The starting design is a 122-residue nanobody modelled against a nucleotidyl transferase of the AbiEii/AbiGii toxin family from Arachidicoccus. All structures and changes in binding described here are computed predictions, not laboratory measurements.

Target sequence: MTAQSPNVPFAVRTVSPMHCLLEKMLLLHELYRIPEIPSRYIPGTSRHLYDIVHLYDKLQGEGVKIDWNLLNKLRMHRSRWLGRATTVYRESCHRKLCFIPPFRLLGPLMDDYRRLRKEVIFDPSWEFPVLIGRIQQINASLNGIQWPYLENDRHLALLTKTA

Starting nanobody, numbered sequentially rather than by an antibody scheme: QVQLQESGGGLVQAGGSLRLSCAASGTVLSKYISGWYRQAPGKEREFVATITTGGSTDYADSVKGRFTISRDNAKNTVYLQMNSLKPEDTAVYYCAVASSSVVVAGNPLFYWGQGTQVTVSS

The two are predicted to dock like this:
């Protein structure tokens, strides 16, 4: 007895722009919840911020709405797979996601983004403050919450409290 | 346009103290999350301290108990009091602010100052 067709233990599939966008949002949500995250974890991660803005703009330009069912499916999968991520997702998450970098990470992220712009991005790209502004706007739209009521610190506190 | 001007840096002996100031123009600083970063030659910018719009503070472990961030809303200025300075504190110190307001796409939410040099001799 085999668990599945013996020749296909893992499905290979093309990741859609929506799937990629949601995965990156969840990745950063989890990353930014690591207590006192060391700056050594920041190199290479500014690309996710860049990718979120570009994927979101692409989908919005095509009239594609956020796939909330897919988001919940991905969140549940990551919660089961990652253990510690379950504490990050204990609350209803589609309105409680935060992929806005906390203030303490903005410096290291800016340095990482400058390197990304020089070494990887060959087309015109936003300056870091503009990129972060777009991230805040996208995150607020996703949560249905006007961002001015949630500072990074207060936003994190709301996400960690029991509903 | 928000502009940030740091001052108060300089050369000081280990064990000494300095007070950095960051004067803001073009906005009301109490509406921003404010903070300080530092960057030593060849290193990444490192978080030092932050003060939220509500006045809550947080510090990097390396400076807790030695550094104090504060804000004077009447002077539209953020301060970093640095005591018991060590040679490892040598760096350019940057003031930074981040808006908590909703923005129109393309508008900056994060501003840096030009930096002020702090050098701690042994």

The nanobody sits against a mostly helical surface, using its framework as well as its CDR loops. Binder residues Ile33, Tyr37, Phe47, Thr50, Ala96 and Ala98 surround the target's Phe103, and Tyr37 also hydrogen bonds to the nearby target backbone. Salt bridges join binder Asp58 to target Arg104 and binder Arg45 to target Asp111. In CDR3, Leu109 and Phe110 lie along the target helix that carries Pro129 and Gln136. This design is the first template, and it is replaced only when a variant improves on it.

## Step 1: Thr52His and Phe110Lys

The binder's Thr52, in CDR2, only grazes target Asp153, while its Phe110 rests against target Leu106, Phe128 and Pro129. With both substitutions, predicted affinity falls sharply, and the template is unchanged. The variant cannot be placed reliably. Trading an aromatic ring for a charge in a hydrophobic patch is a plausible cause, but the two effects are not separated.

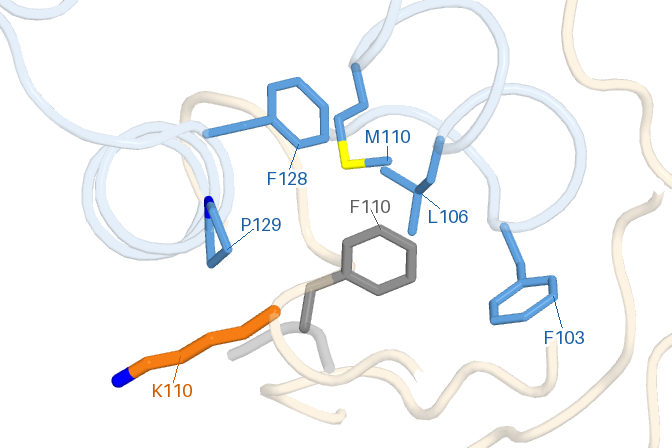
Phe110Lys laid onto the earlier pose, with the old side chain gray, the new one orange, and target Phe103, Leu106, Met110, Phe128 and Pro129 blue. Dashes in these pictures mark polar contacts in a single prediction; the text goes by what most predictions agree on, which may be fewer bonds.

## Step 2: Ile33Pro

Ile33, in CDR1, is part of the wall around target Phe103. The proline variant is a far poorer predicted binder and is dropped. No dependable pose emerges. Proline probably gives up some contact with the ring, and its restricted backbone may distort the end of CDR1.

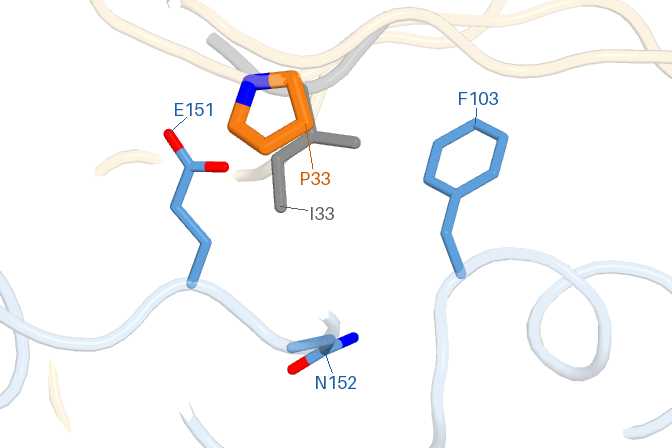
Ile33Pro laid onto the earlier pose, near target Phe103, Glu151 and Asn152.

## Step 3: Thr52Ile

This substitution removes the hydroxyl of binder Thr52, which lies just within reach of target Asp153. Predicted affinity holds about level, so threonine stays. The isoleucine finds no lasting partner, and elsewhere binder Asp58 comes close to the similarly charged target Glu36. Position 52 seems to contribute little in this pose.

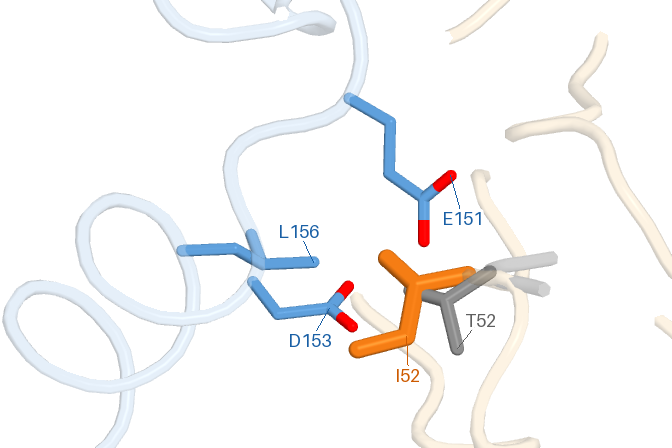
Thr52Ile with target Glu151, Asp153 and Leu156.

## Step 4: Val102Gly

Val102, in CDR3, leans on target Gln146 and Trp147. Removing its side chain leaves predicted affinity about the same, and the template keeps valine. Glycine only brushes target Gln136, Gln137 and Trp147, and a salt bridge from binder Lys64 to target Glu36 disappears. Neither that bridge nor the valine's packing appears essential.

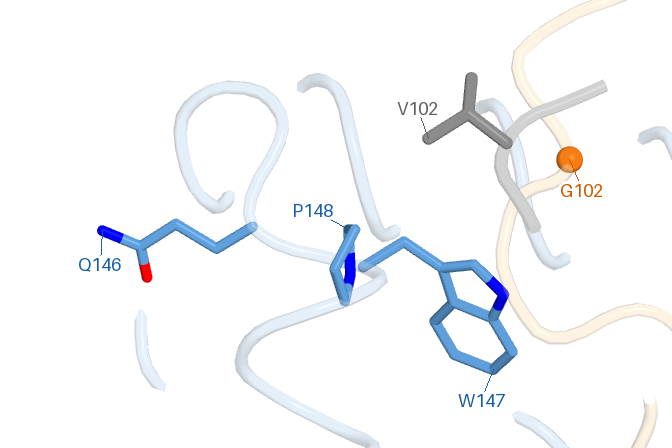
Val102Gly beside target Gln146, Trp147 and Pro148.

## Step 5: Val97Ile

Val97, at the base of CDR3, has only marginal contact with target Phe103. Predicted affinity rises, and the Val97Ile variant becomes the template. Isoleucine touches that ring just as lightly, so the contacts do not explain the gain. The extra methyl group might improve packing within the nanobody.

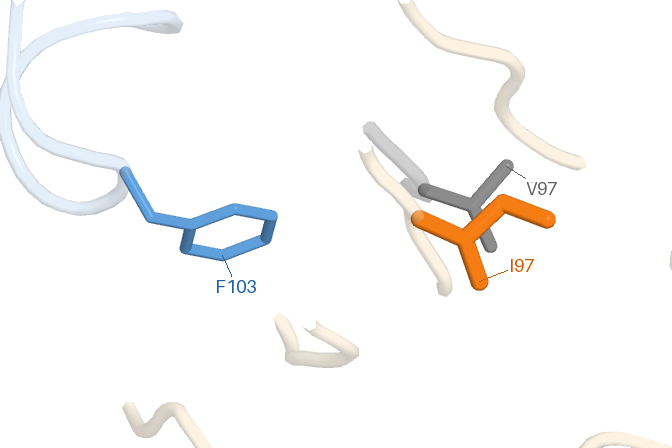
Val97Ile with target Phe103.

## Step 6: Ile97Pro

Proline replaces the binder's new Ile97, at the fringe of target Phe103. Predicted affinity falls steeply, and isoleucine is retained. The variant has no trustworthy pose. Because proline lacks a backbone NH and fits poorly in a strand, it probably disturbs the structure from which CDR3 emerges.

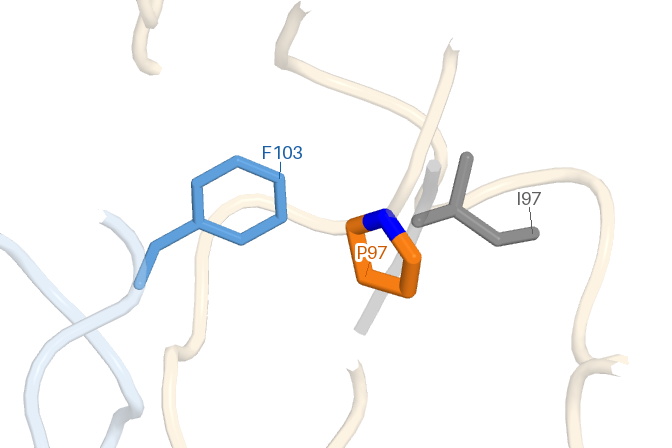
Ile97Pro laid onto the earlier pose, with target Phe103.

## Step 7: Val103Asp

The binder's Val103, in CDR3, hydrogen bonds through its backbone to target Gln137. The aspartate variant is a comparable predicted binder and is not adopted. That bond survives, as a main-chain interaction can when the side chain changes. Binder Val102 gains contact with target Ala140, while links from binder Tyr59 to target Arg104 and binder Lys64 to target Glu36 are lost, apparently with little net effect.

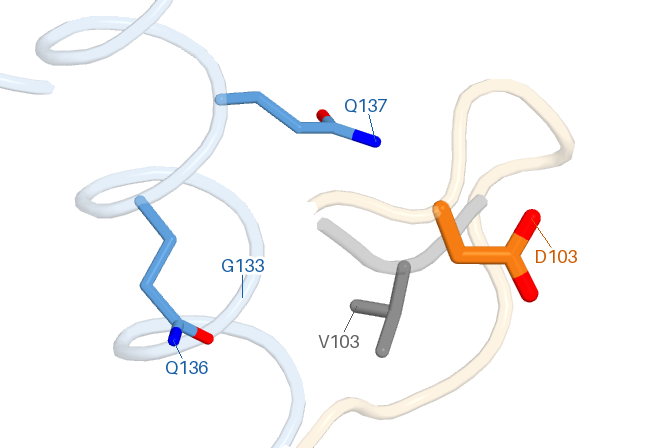
Val103Asp near target Gly133, Gln136 and Gln137.

## Step 8: Ala105Lys

Ala105, in CDR3, skims target Gln137. With lysine here, predicted affinity hardly moves, and the template stands. The new side chain makes no persistent contact with the target. It probably points into solvent, where its length and charge matter little.

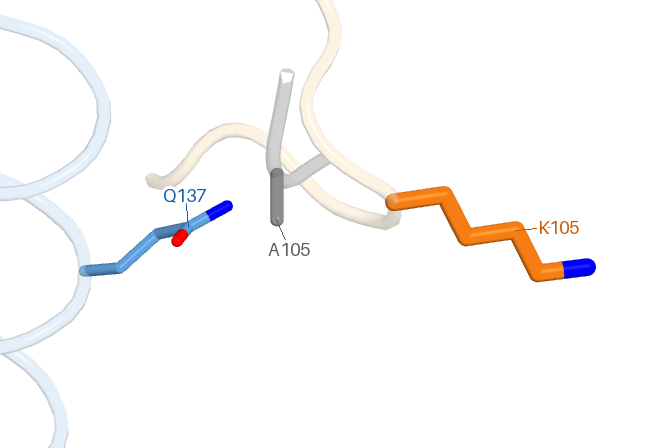
Ala105Lys with target Gln137.

## Step 9: Gly35Val

Gly35, at the end of CDR1, makes faint contact with target Phe103. Valine gives a far poorer predicted binder, so glycine stays. There is no reliable pose to inspect. A likely explanation is that glycine leaves room for the target's ring and a branched side chain takes that room away. A residue with little contact can still matter for the space it leaves.

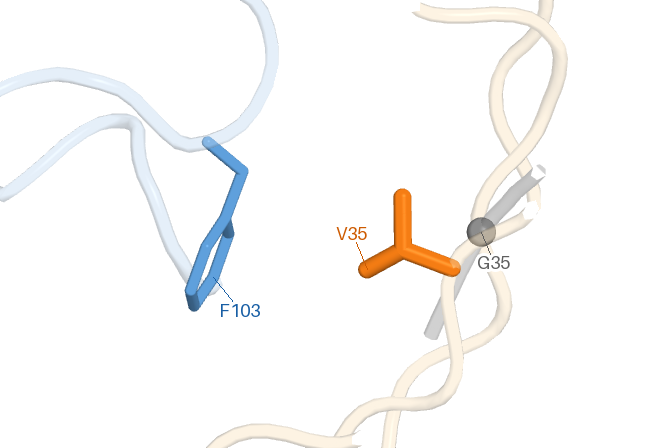
Gly35Val laid onto the earlier pose, beside target Phe103.

## Step 10: Ala98Glu

Ala98, in CDR3, sets its methyl group against target Phe103. Predicted affinity falls a long way with glutamate, and the substitution is discarded. The complex is too uncertain to assign new contacts. A carboxylate here would probably have to shed its water in largely nonpolar surroundings, with no positive partner to compensate.

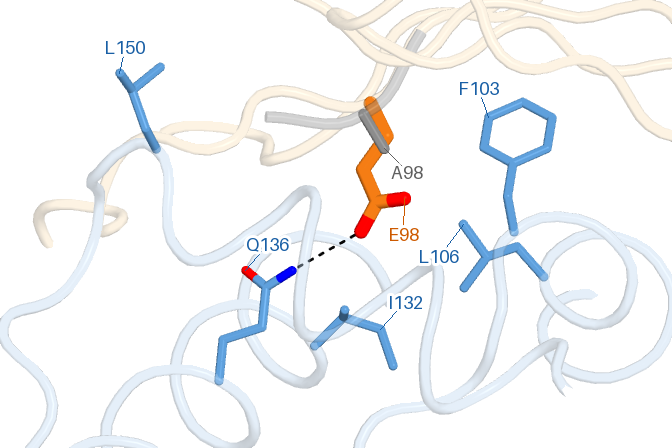
Ala98Glu among target Phe103, Leu106, Ile132, Gln136 and Leu150.

## Step 11: Leu109Ser

The binder's Leu109 lies across target Ile132, Gly133 and Gln136. Predicted affinity rises sharply with serine, and Leu109Ser joins Val97Ile in the template.

Ser109 still touches target Ile132, and its backbone now hydrogen bonds to the backbone of target Pro129. Packing also spreads elsewhere: binder Pro108 meets target Pro129, binder Phe110 reaches target Ile132, and binder Ile33 reaches target Tyr149. The gain may come from this stretch of CDR3 settling more closely onto the helix, more than from any bond made by the serine hydroxyl.

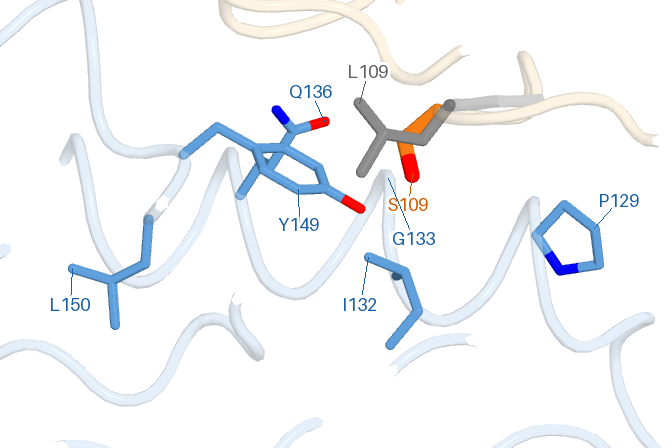
Leu109Ser with target Pro129, Ile132, Gly133, Gln136, Tyr149 and Leu150.

## Step 12: Ser34Ala and Ala105Ser

Binder Ser34 has glancing contact with target Phe103, as binder Ala105 does with target Gln137. Together the substitutions leave predicted affinity essentially unchanged, and neither is kept. Both new residues touch the same partners just as faintly, which suggests that a hydroxyl matters little at either site.

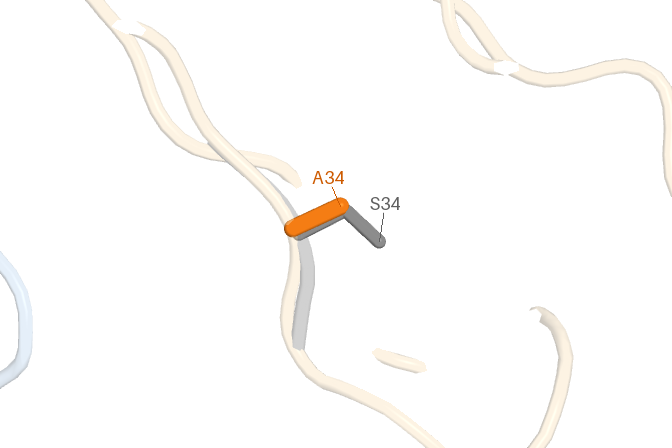
Ser34Ala, with no target residue close enough to be drawn.

## Step 13: Thr52Phe and Ala105Gly

In the current template, binder Thr52 rests on target Glu151, and binder Ala105 still skims target Gln137. The double variant is about as good a predicted binder as the template, which remains in place. Phe52 keeps the contact with target Glu151, and Gly105 adds a backbone hydrogen bond to target Gln137. An exposed bond like this may be worth little, or the flexibility of glycine may offset it.

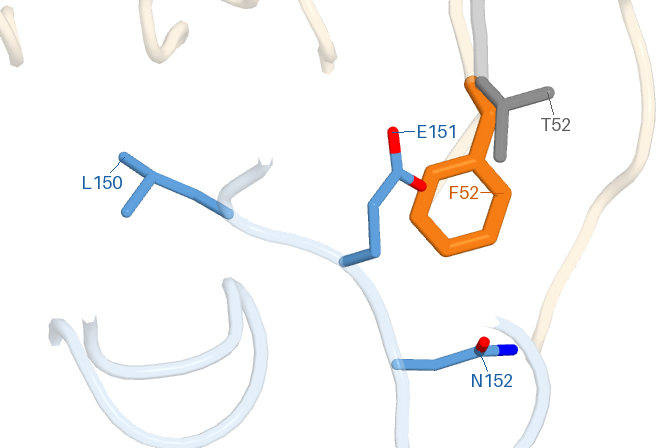
Thr52Phe near target Leu150, Glu151 and Asn152.

## Step 14: Ser101Arg and Ser109Leu

Binder Ser101 hydrogen bonds through its backbone to target Gln136. Binder Ser109 bonds to the backbone of target Pro129 and touches target Ile132. Predicted affinity stays about level, and the template keeps both serines.

Arg101 and Leu109 preserve those backbone bonds, and the leucine again covers target Ile132, Gly133 and Gln136. Target Gln136 gains bonds to the backbone of binder Val102 and Val103 but loses its bond to binder Ser99. Contacts from binder Ile33 to target Tyr149 and binder Phe110 to target Ile132 also go. Restoring leucine in this company does not undo the gain of step 11, so the seating of the loop may count for more than serine itself. Arg101 could be compensating, but it is not tested alone.

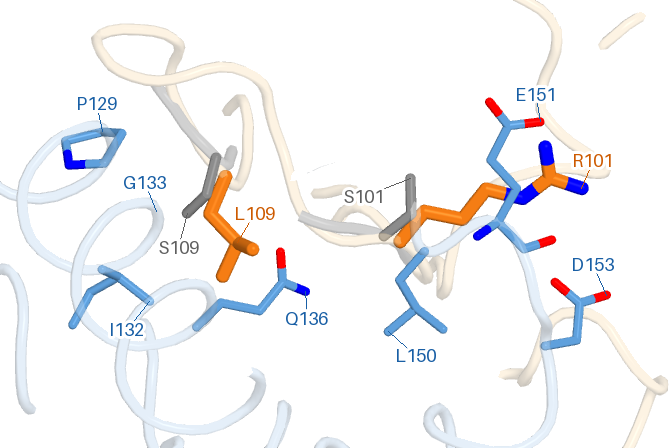
Ser109Leu and Ser101Arg with target residues including Pro129, Ile132, Gln136, Glu151 and Asp153.

## Step 15: Thr50Leu and Ala98Ile

Thr50 in CDR2 and Ala98 in CDR3 both touch target Phe103, and Ala98 also meets target Tyr149. The pair makes a better predicted binder, and both substitutions enter the template.

Leu50 contacts target Phe103 and Ala157, while Ile98 lies against target Leu106. Binder Ile33 exchanges target Tyr149 and Glu151 for Leu156. Binder Thr53 gains a hydrogen bond to target Asp153, and binder Arg45 regains its salt bridge to target Asp111, although binder Tyr37 loses its bond to the backbone of target Arg104. Larger aliphatic side chains probably fill this hydrophobic region more completely, but neither substitution can be credited separately.

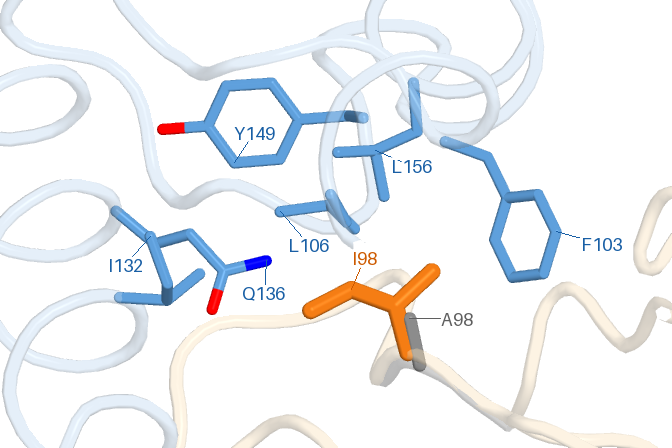
Ala98Ile among target Phe103, Leu106, Ile132, Gln136, Tyr149 and Leu156.

## Step 16: Ser99Val

Ser99, in CDR3, makes a backbone hydrogen bond to target Gln136. Valine brings a large fall in predicted affinity, so serine stays. The variant cannot be positioned with confidence, and a main-chain contact alone does not explain such sensitivity. The branched side chain may crowd its neighbours or favor a different loop shape.

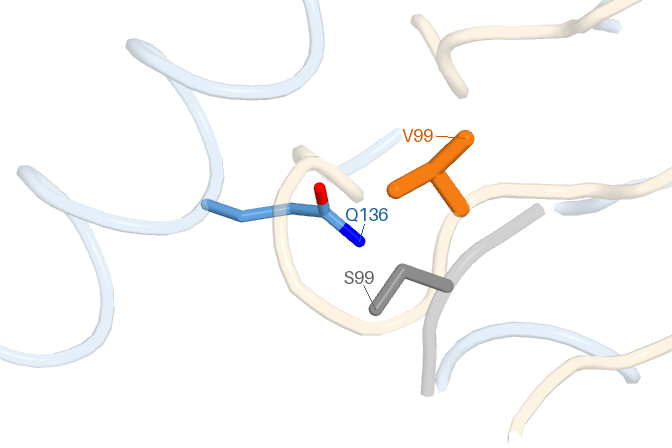
Ser99Val laid onto the earlier pose, with target Gln136.

## Step 17: Ser101Gln

The binder's Ser101 now only brushes target Trp147. Predicted affinity is much the same with glutamine, which is not carried forward. The longer side chain reaches target Tyr149, but this peripheral contact may do no more than repay the cost of ordering a flexible residue.

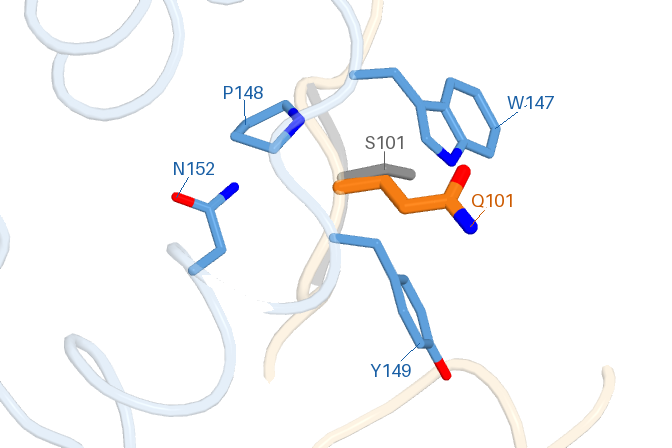
Ser101Gln near target Trp147, Pro148, Tyr149 and Asn152.

## Step 18: Ala96Tyr and Ser109Phe

Binder Ala96 sits against target Phe103. Binder Ser109 now hydrogen bonds to target Gln136 and to the target backbone at Pro129 and Gly133. The doubly aromatic variant is a far poorer predicted binder and is set aside.

The pose shifts. Tyr96 still touches target Phe103, but Phe109 merely rests on target Gln136, without the serine's hydrogen bonds. Binder Ile33 loses target Phe103, and target Asp111 parts from both its salt-bridge partner, binder Arg45, and the similarly charged binder Glu44. Added bulk probably pushes the surfaces out of register, though either substitution or both could be responsible.

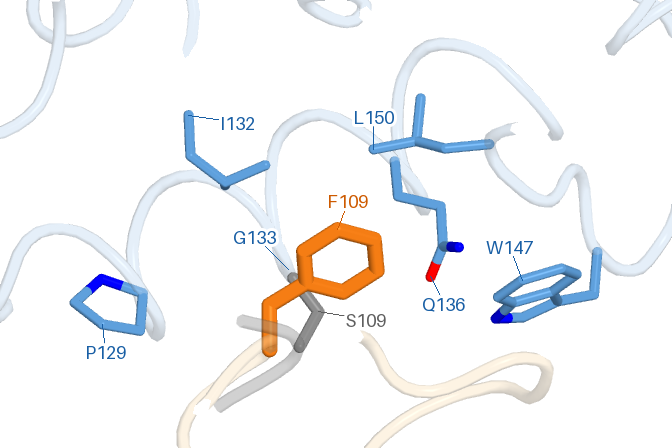
Ser109Phe with target Pro129, Ile132, Gly133, Gln136, Trp147 and Leu150.

## The resulting design

The best design is the template from step 15, carrying Thr50Leu, Val97Ile, Ala98Ile and Leu109Ser. It is a far better predicted binder than the starting nanobody, and its interface is modelled with confidence.

Final sequence: QVQLQESGGGLVQAGGSLRLSCAASGTVLSKYISGWYRQAPGKEREFVALITTGGSTDYADSVKGRFTISRDNAKNTVYLQMNSLKPEDTAVYYCAIISSSVVVAGNPSFYWGQGTQVTVSS

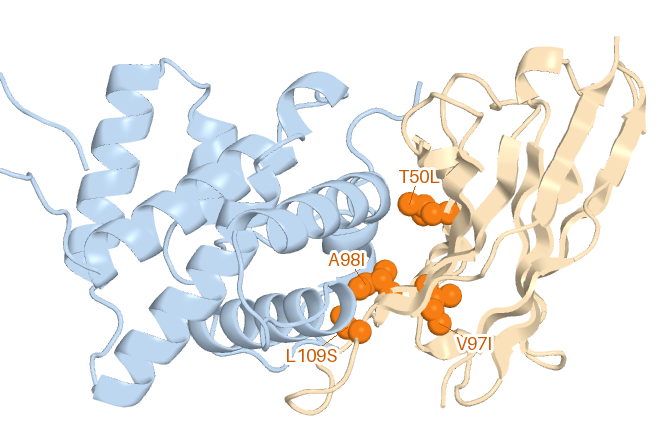
The whole final complex, with the target pale blue, the binder pale orange, and the side chains that differ from the start as orange spheres.

## What this target wants from a binder

The predictions favor a close-fitting hydrophobic pocket around target Phe103 and Leu106. On the binder, aromatic Tyr37 and Phe47 and aliphatic Ile33, Leu50 and Ile98 line it, with small Gly35 and Ala96 apparently leaving room for the ring. Leucine at 50 and isoleucine at 98 help as a pair, and isoleucine is preferred to valine at 97 despite little direct contact. Binder Phe110 and Trp112 extend the nonpolar surface to target Phe128, Pro129 and Met110.

They also favor a CDR3 backbone seated against the target helix from Pro129 to Gln136. Small, polar serine suits binder positions 99 and 109, although leucine at 109 is tolerated alongside Arg101. Around this core, the modelled complex has CDR2 hydrogen bonds to target Asp153 and salt bridges from binder Arg45 and Asp58 to target Asp111 and Arg104, respectively. The value of those bridges is not tested directly.

The substitutions to avoid, according to the predictions, are proline at binder positions 33 and 97, valine at 35 and 99, and a negative charge at 98. Lysine at 110 and aromatic rings at 96 and 109 are suspect too, though each appears only in a double substitution. Binder positions 101, 102, 103 and 105 accept the changes tried, as 52 accepts isoleucine or phenylalanine, but extra contacts at these edges bring no clear rise in predicted affinity.